# Designing a nanobody against a Pedobacter PKD domain-containing protein

The target is a PKD domain-containing protein from Pedobacter, possibly a single domain of it.

Target sequence: MKIEKLIGCLLIVAMSFVACKKTSERVIDCFGESFLLSVHVKVNEANGKQVATEVKYLGSKTISGIKWEYGDGSTESTTGLVGNHTYASAGTYTVKARVSFRDGKSSCEVDPTKNVSIQ

The binder is a 118-residue nanobody, numbered sequentially rather than by an antibody scheme.

Starting sequence: EVQLVESGGGLVQPGGSLRLSCAASGYFTSSFTMGWYRQAPGKGREFVAAITSGGSTYYADSVKGRFTISRDNSKNTVYLQMNSLRAEDTAVYYCAALDRRQNFNSYWGQGTQVTVSS

Computed backbone of the complex, before any changes:
Amino acid sequence: MKIEKLIGCLLIVAMSFVACKKTSERVIDCFGESFLLSVHVKVNEANGKQVATEVKYLGSKTISGIKWEYGDGSTESTTGLVGNHTYASAGTYTVKARVSFRDGKSSCEVDPTKNVSIQ
Amino acid sequence: EVQLVESGGGLVQPGGSLRLSCAASGYFTSSFTMGWYRQAPGKGREFVAAITSGGSTYYADSVKGRFTISRDNSKNTVYLQMNSLRAEDTAVYYCAALDRRQNFNSYWGQGTQVTVSS
């Protein structure tokens, strides 16, 4: 069992030089998208614990979905570019948008973030 | 605040060359990753090339072997040498700076037009 894992890892590493190139090319394809994404967070004036979040995208690839992580353990999956969340407590939170792209055979994920202070 | 100003665009025949420059000023640091993007009318911005603070370079497949990105930190300037230009390279070229320490804060220039036409 351990020997098979080691042999598999070595074979995967050798064959994965080609597969790692494909994986690296996927990651490289997404590298440029990180410049084209931003997360914006608007705190509700009437309820300072309530936020609307938005991903803005300047590129031409298809966004297939967003998984929001609000930094307090809460998540939300959306098909659109907007998320909504209400925090239970004041604090500084990191909002992360896990943005999935599809471009033909290639897919990738870019995870822009924004810090927000909740009063 | 970071300000980016592109120059070096123009009209060139197919097969020709151009060298774009991007001068950075303001709160610019050598830790920024610098990039070039282009946008044809009616399309989104397309990645062209990037250079990290450590000097690693990345290229879109459509420009590999023809374009070379470089940076001169003594002048706070990033260059794009464009050789073997084709009609499909016609676009507005934008310089970009990415501050990875602030989680994808990006800064953009106003762009410079490159037109490849006979």
């Amino acid at each position: 069992m351990k020997i098979e894992k080691l042999i598999g890892c070595l074979l995967i590493v050798a064959m994965s030089f080609v597969a790692c190139k494909k994986t690296s090319e996927r990651v490289i394809d997404c590298f440029g998208e990180s410049f084209l994404l931003s997360v914006h967070v608007k705190v509700n004036e009437a309820n300072g614990k309530q936020v609307a979040t938005e991903v803005k995208y300047l590129g031409s690839k298809t966004i297939s979905g967003i998984k929001w992580e609000y930094g307090d353990g809460s998540t939300e999956s959306t098909t659109g570019l907007v998320g909504n969340h209400t925090y239970a407590s004041a604090g500084t939170y990191t909002v992360k948008a896990r943005v999935s792209f599809r471009d033909g055979k290639s897919s990738c994920e870019v995870d822009p973030t924004k810090n927000v202070s909740i009063q | 605040e970071v300000q980016l100003v592109e120059s070096g665009g123009g009209l060139v025949q197919p097969g020709g060359s151009l060298r774009l420059s991007c001068a950075a000023s303001g709160y610019f640091t050598s830790s920024f990753t610098m990039g070039w993007y282009r946008q044809a009318p009616g399309k989104g911005r397309e990645f062209v090339a990037a250079i990290t603070s450590g000097g690693s370079t990345y290229y879109a497949d459509s420009v590999k072997g023809r374009f070379t990105i470089s940076r001169d930190n003594s002048k706070n300037t990033v260059y794009l040498q464009m050789n073997s230009l084709r009609a499909e390279d016609t676009a507005v070229y934008y310089c970009a700076a990415l501050d990875r320490r602030q989680n994808f804060n990006s800064y953009w220039g106003q762009g410079t037009q490159v037109t490849v036409s006979s």

The site on the target includes a helical stretch around F31 to L36, a loop at L58 and G59, and the strand and loop residues V110 to N115. Every structure and binding outcome described here is computed, not measured.

Each variant is compared with the template, the best design up to that point. Replacements are always in the binder.

## S to T at position 106

S106 lies in CDR3 and has no assignable contacts, because the starting design has no reliable pose. Is the variant predicted to bind less well than this first template?

Prediction: No, it binds better, and T106 is carried forward. The threonine hydrogen-bonds to the backbone of target F35 and packs against that residue. It keeps serine's hydroxyl and adds a methyl group, which probably helps it fit.

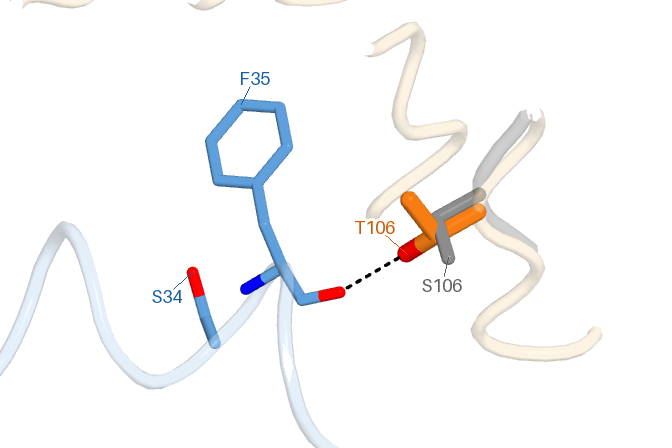
S to T at position 106 beside target S34 and F35, with the old side chain gray, the new one orange and target residues blue. In every panel, a dashed line is a polar contact in that particular model; the discussion ignores those that don't recur across predictions.

## Y to S at position 58

Y58, in CDR2, rests against target F31. What is the expected binding outcome of a serine here?

Prediction: Probably diminished binding, so Y58 stays. The model no longer settles on a pose, suggesting that this template relies on the ring's contact with F31.

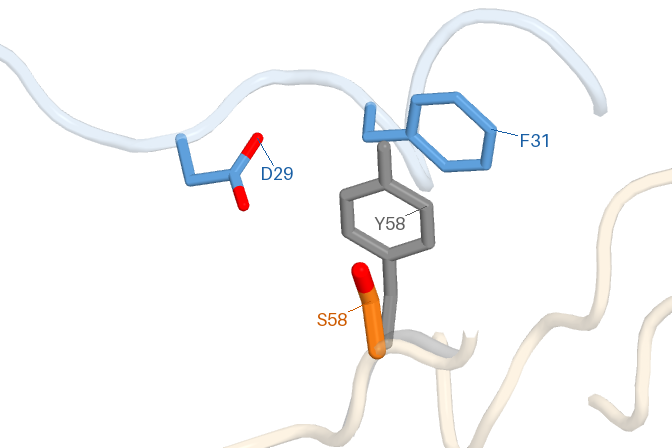
Y to S at position 58, laid onto the earlier design's pose, with target D29 and F31.

## Y to F at position 58 and N to D at position 103

Y58 packs against target F31, while N103 in CDR3 hydrogen-bonds to the backbone of target N115. Does this pair render the binder less effective in the model?

Prediction: No, about equally effective, and neither is kept. F58 touches target I28 and F31, and D103 lies against target K114. Binder R45 gains target L36, while binder L98 and R100 lose target S34. The tyrosine hydroxyl looks dispensable, though gains and losses may be cancelling.

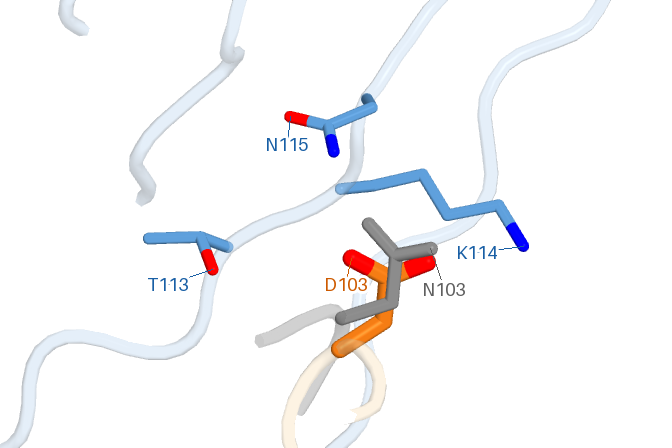
N to D at position 103, with target T113, K114 and N115.

## G to S at position 35 and F to L at position 104

Binder G35, in CDR1, grazes target F35. F104, in CDR3, packs against target S34, V110 and P112. Is this variant predicted to bind less well than the template?

Prediction: Yes, less well, and it is set aside. No dependable pose emerges. Serine may crowd target F35, or leucine may cover too little of the ring's former patch.

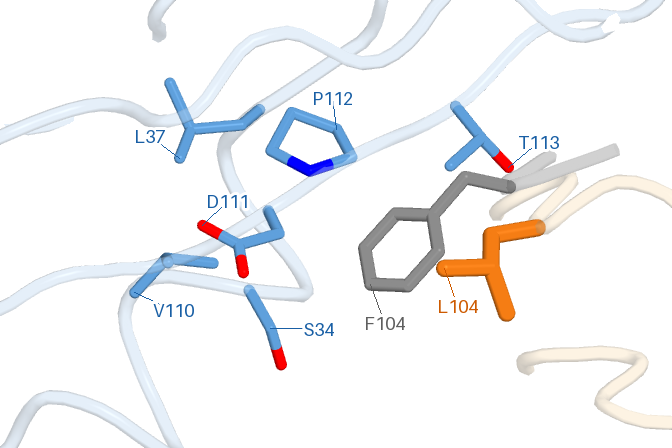
F to L at position 104, with target S34, L37 and V110 to T113.

## N to Q at position 103

N103 bonds to the backbone of target N115. What is the expected outcome of lengthening its side chain by one carbon?

Prediction: Probably unchanged binding, and N103 remains. Q103 only brushes target T113, K114 and N115, while binder R45 picks up target L36. The hydrogen bond seems to matter little in this template.

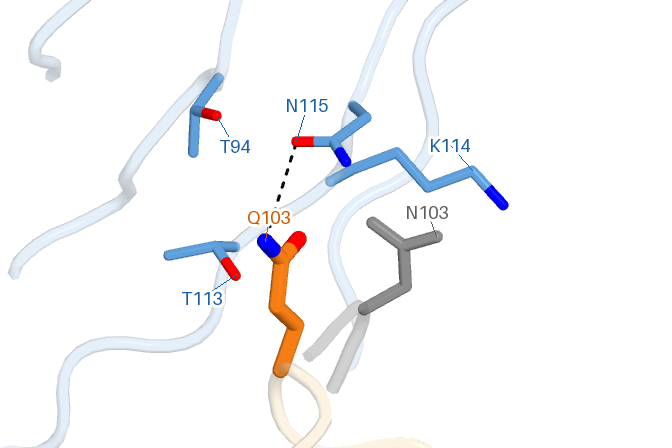
N to Q at position 103, with target T94, T113, K114 and N115.

## D to T at position 99

D99, in CDR3, makes no lasting contact with the target. Does threonine render the binder less effective in the model?

Prediction: No, more effective, and T99 joins the template. It makes no lasting contact either, and binder L98 loses target S34, so the contacts do not explain the gain.

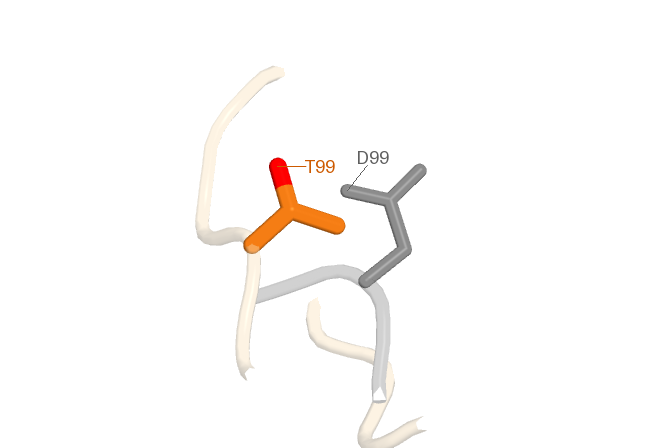
D to T at position 99, with no target residue near enough to draw.

## Y to S at position 58, alongside T99

Y58 still lies against target F31. Is the serine variant predicted to bind less well than the updated template?

Prediction: Yes, far less well, and Y58 is retained. The pose again becomes uncertain, so the design apparently still depends on this aromatic contact.

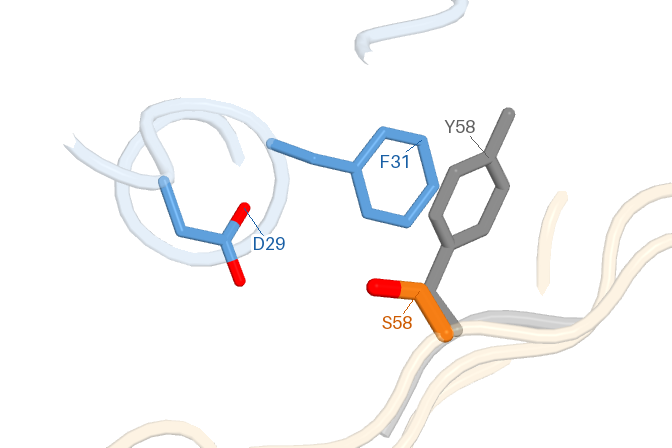
Y to S at position 58, with target D29 and F31.

## T to F at position 52 and L to T at position 98

T52, in CDR2, lightly touches target F31, and L98, in CDR3, packs against target F35. What is the expected binding outcome of replacing both?

Prediction: Probably greatly diminished binding, and both are dropped. There is no reliable pose. Phenylalanine may be too bulky beside F31, or threonine too short and polar to cover F35.

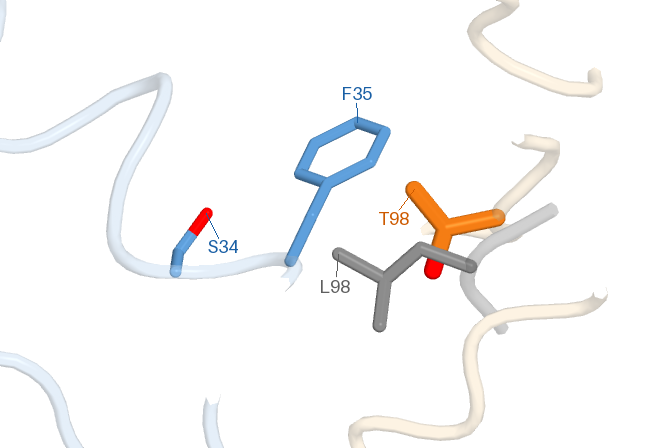
L to T at position 98, with target S34 and F35.

## T to F at position 33 and A to Y at position 97

T33, in CDR1, contacts target F31 and F35, while A97, in CDR3, just reaches target F35. Do two aromatic replacements render the binder less effective in the model?

Prediction: Yes, less effective, so the template stands. F33 touches the same two residues, but Y97 finds no stable contact. Binder A96 loses target F35, and binder R100 and N103 lose hydrogen bonds to target S34 and N115. The added bulk may displace CDR3.

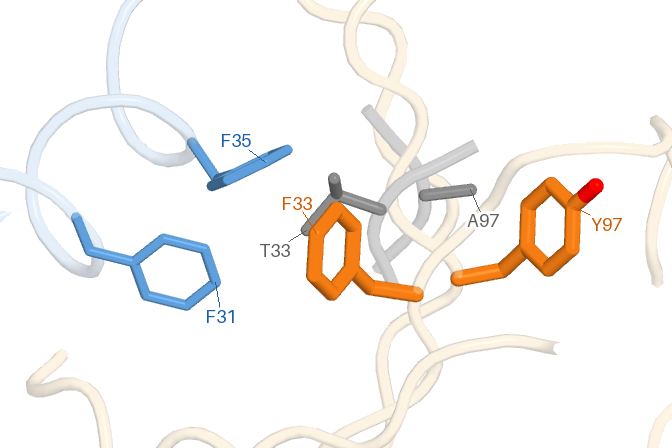
T to F at position 33 and A to Y at position 97, with target F31 and F35.

## T to M at position 106

T106 packs against target F35 and bonds to its backbone. Is the methionine variant predicted to bind less well than the template?

Prediction: Yes, less well, and T106 stays. M106 touches F35 but has no hydroxyl for the bond. The pose shifts, with binder T33 and Y37 losing target F35 and binder R45 losing target L58. Since serine also fares worse, the position seems to need both threonine's hydroxyl and its compact branch.

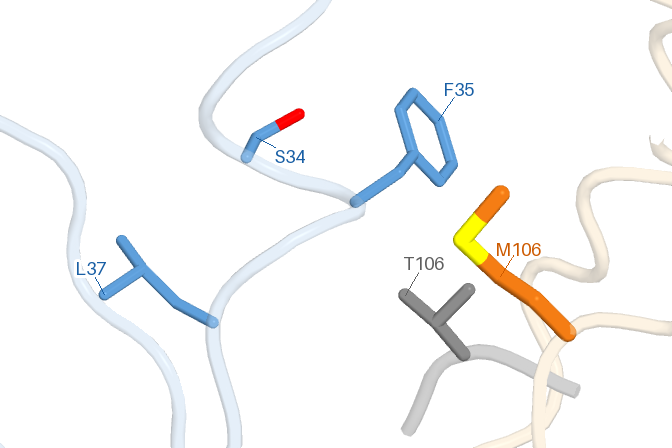
T to M at position 106, with target S34, F35 and L37.

## T to D at position 33 and Q to G at position 102

T33 sits against target F31 and F35. The backbone of Q102, in CDR3, hydrogen-bonds to target N115. What is the expected binding outcome of this pair?

Prediction: Probably improved binding, and both enter the template. D33 keeps both contacts, G102 skims target T113 and N115, and binder L98 regains target S34. Glycine may let the loop settle more easily, but the gain cannot be assigned to either replacement.

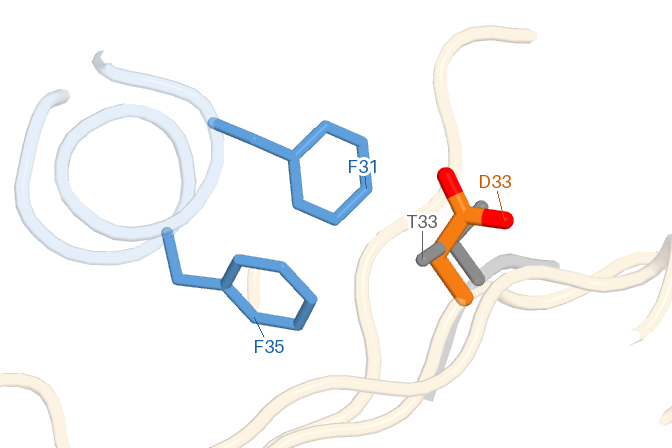
T to D at position 33, with target F31 and F35.

## R to G at position 101

R101, in CDR3, has no persistent target contact. Does glycine render the binder less effective in the model?

Prediction: No, about equally effective, so the template keeps R101. The backbones of G101 and G102 now bond to target T113, and G102 pairs with the backbone of target K114 and N115. Binder R100 loses its bond to target S34 and binder N103 leaves target K114, which may offset those gains.

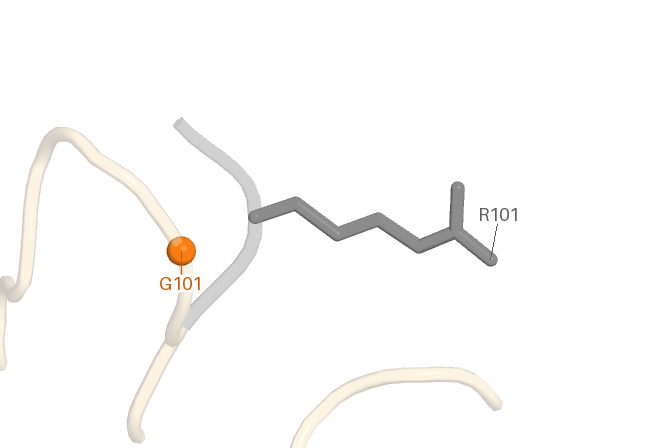
R to G at position 101, with no target residue near enough to draw.

## G to N at position 35 and A to K at position 96

Binder G35 grazes target F35, and A96, in CDR3, packs against it. Is this variant predicted to bind less well than the template?

Prediction: Yes, far less well, and it is discarded. No trustworthy pose remains. The two small residues probably leave room for the target's ring, which either larger, polar side chain could obstruct.

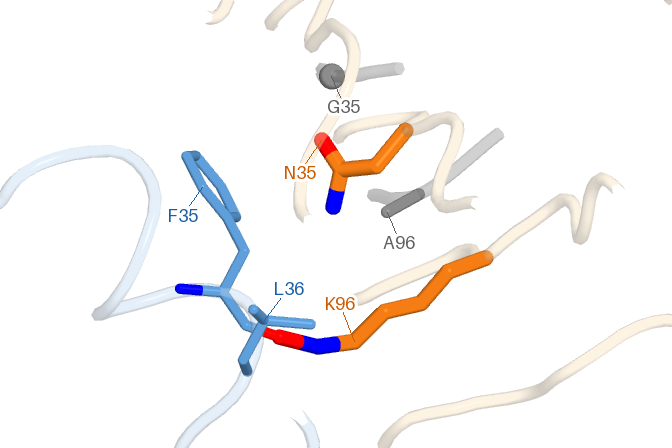
A to K at position 96 and G to N at position 35, with target F35 and L36.

## D to T at position 33 and G to D at position 102

D33 contacts target F31 and F35, and G102 skims target T113 and N115. What is the expected binding outcome of these replacements?

Prediction: Probably diminished binding, so D33 and G102 remain. T33 keeps both contacts, but D102 holds none steadily. Binder T52, L98 and N103 lose target F31, S34 and K114, respectively. Aspartate may hinder the loop's approach, though the change at 33 could also contribute.

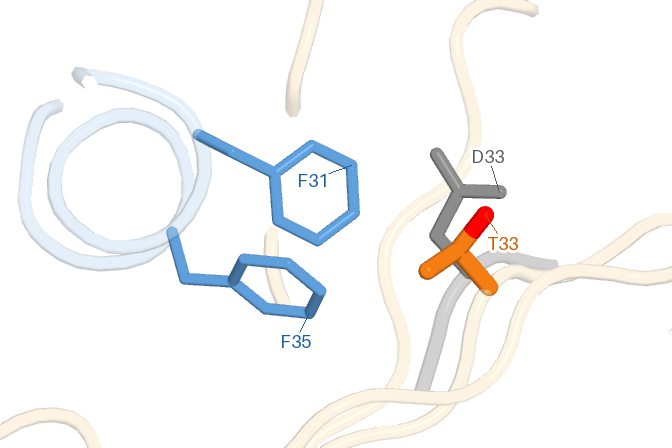
D to T at position 33, with target F31 and F35.

## Y to E at position 58

Y58 now packs against target D29 and F31. Does glutamate render the binder less effective in the model?

Prediction: Yes, less effective, and it is not kept. E58 gives up the packing and brings a negative charge close to target D29, which likely repels it.

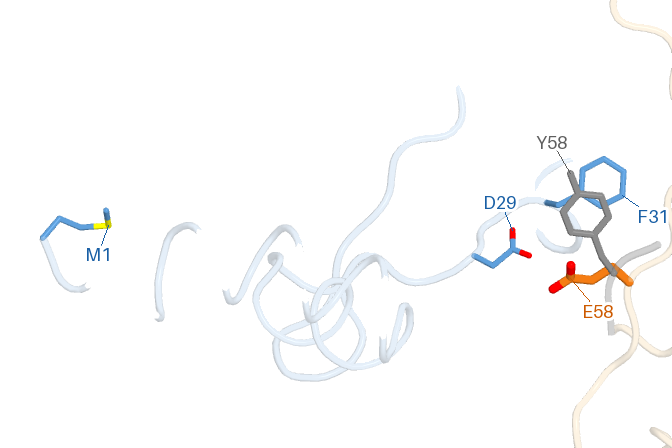
Y to E at position 58, with target M1, D29 and F31.

## G to N at position 102 and F to L at position 104

G102 lightly touches target T113 and N115, while F104 covers target S34, P112 and T113. Is this variant predicted to bind less well than the template?

Prediction: Yes, less well, and the template stands. The backbone of N102 bonds to target N115, but L104 reaches only target P112. Binder R45 loses target L58, and binder R100 its bond to target S34. Leucine's smaller footprint is a plausible cause, though it is not tested alone.

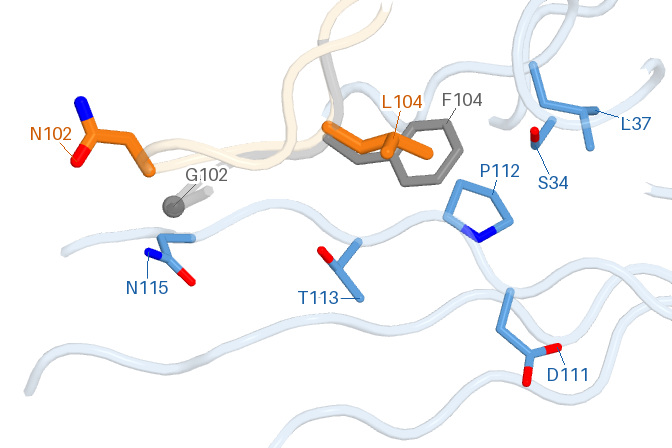
F to L at position 104 and G to N at position 102, with target S34, L37, D111, P112, T113 and N115.

## R to G at position 101 and F to W at position 104

R101 has no steady partner, and F104 lies on target S34, P112 and T113. What is the expected binding outcome of replacing both?

Prediction: Probably improved binding, and both are carried forward. W104 spreads over target S34 and V110 to T113, bonds to the S34 backbone, and pairs its own backbone with that of T113. G101 and G102 again form backbone bonds along target T113 to N115. Binder D33 loses target F31, and binder R45 its packing on target L36 and L58.

G101 alone makes little difference, so the gain likely comes from tryptophan's larger ring and its NH donor, perhaps helped by the glycine.

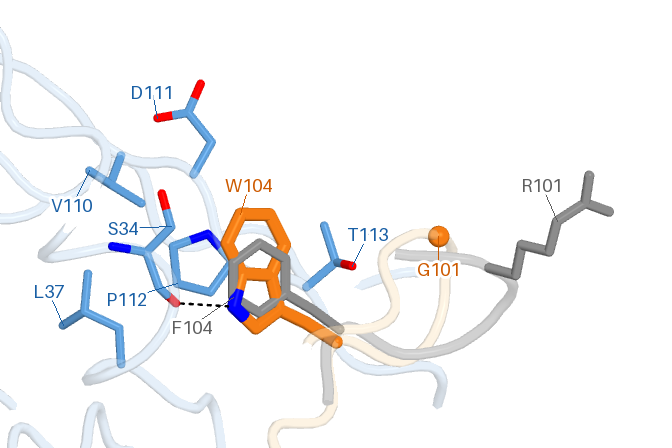
F to W at position 104 and R to G at position 101, with target S34, L37 and V110 to T113.

## Y to S at position 58, alongside G101 and W104

Y58 packs against target F31. Does serine render this template less effective in the model?

Prediction: No, about equally effective, and Y58 stays. S58 only grazes target I28 and F31, while binder D33 regains F31. The remodelled CDR3 may now hold the pose well enough to spare the ring that earlier templates need.

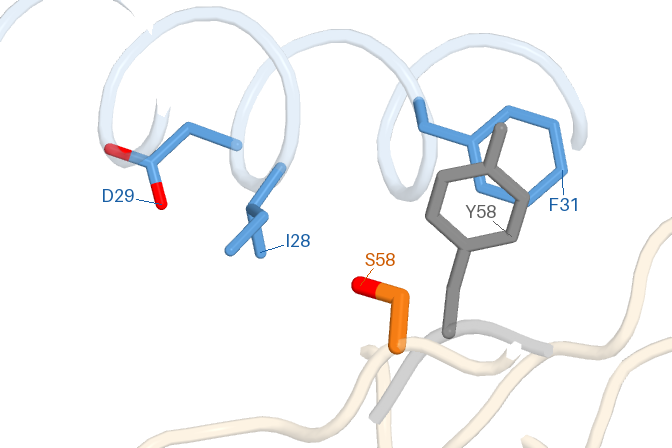
Y to S at position 58, with target I28, D29 and F31.

## The resulting design

The best design carries D33, T99, G101, G102, W104 and T106. It is predicted to bind far better than the start, with a confidently modelled interface.

Final sequence: EVQLVESGGGLVQPGGSLRLSCAASGYFTSSFDMGWYRQAPGKGREFVAAITSGGSTYYADSVKGRFTISRDNSKNTVYLQMNSLRAEDTAVYYCAALTRGGNWNTYWGQGTQVTVSS

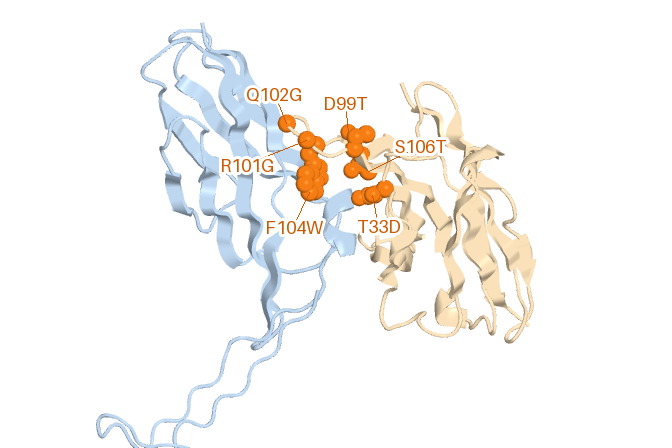
The final complex, with the target pale blue, the binder pale orange and side chains that differ from the start as orange spheres.

## What this target wants from a binder

The predictions favor close packing around the target's helix. Target F35 is surrounded by binder Y37, A96, L98 and T106, with threonine preferred at 106 for packing and backbone bonding together. Target F31 meets binder A50, T52 and Y58, where an aromatic ring matters most before CDR3 is remodelled. In the framework, Y37 and F47 cover target G32, W108 covers target L36 and L58, and R45 pairs with the L58 backbone.

Along target V110 to N115, the models favor tryptophan at binder position 104, bridging to the helix, with glycines at 101 and 102 offering backbone hydrogen bonds. Position 103 tolerates other polar residues where tested. Threonine is favored over aspartate at 99 for reasons the contacts leave open.

The predictions disfavor glutamate at binder position 58, near target D29, and methionine at 106. With less certainty, because these replacements come in pairs, they also disfavor larger side chains at 35, 52, 96 and 97, and smaller ones at 98 and 104.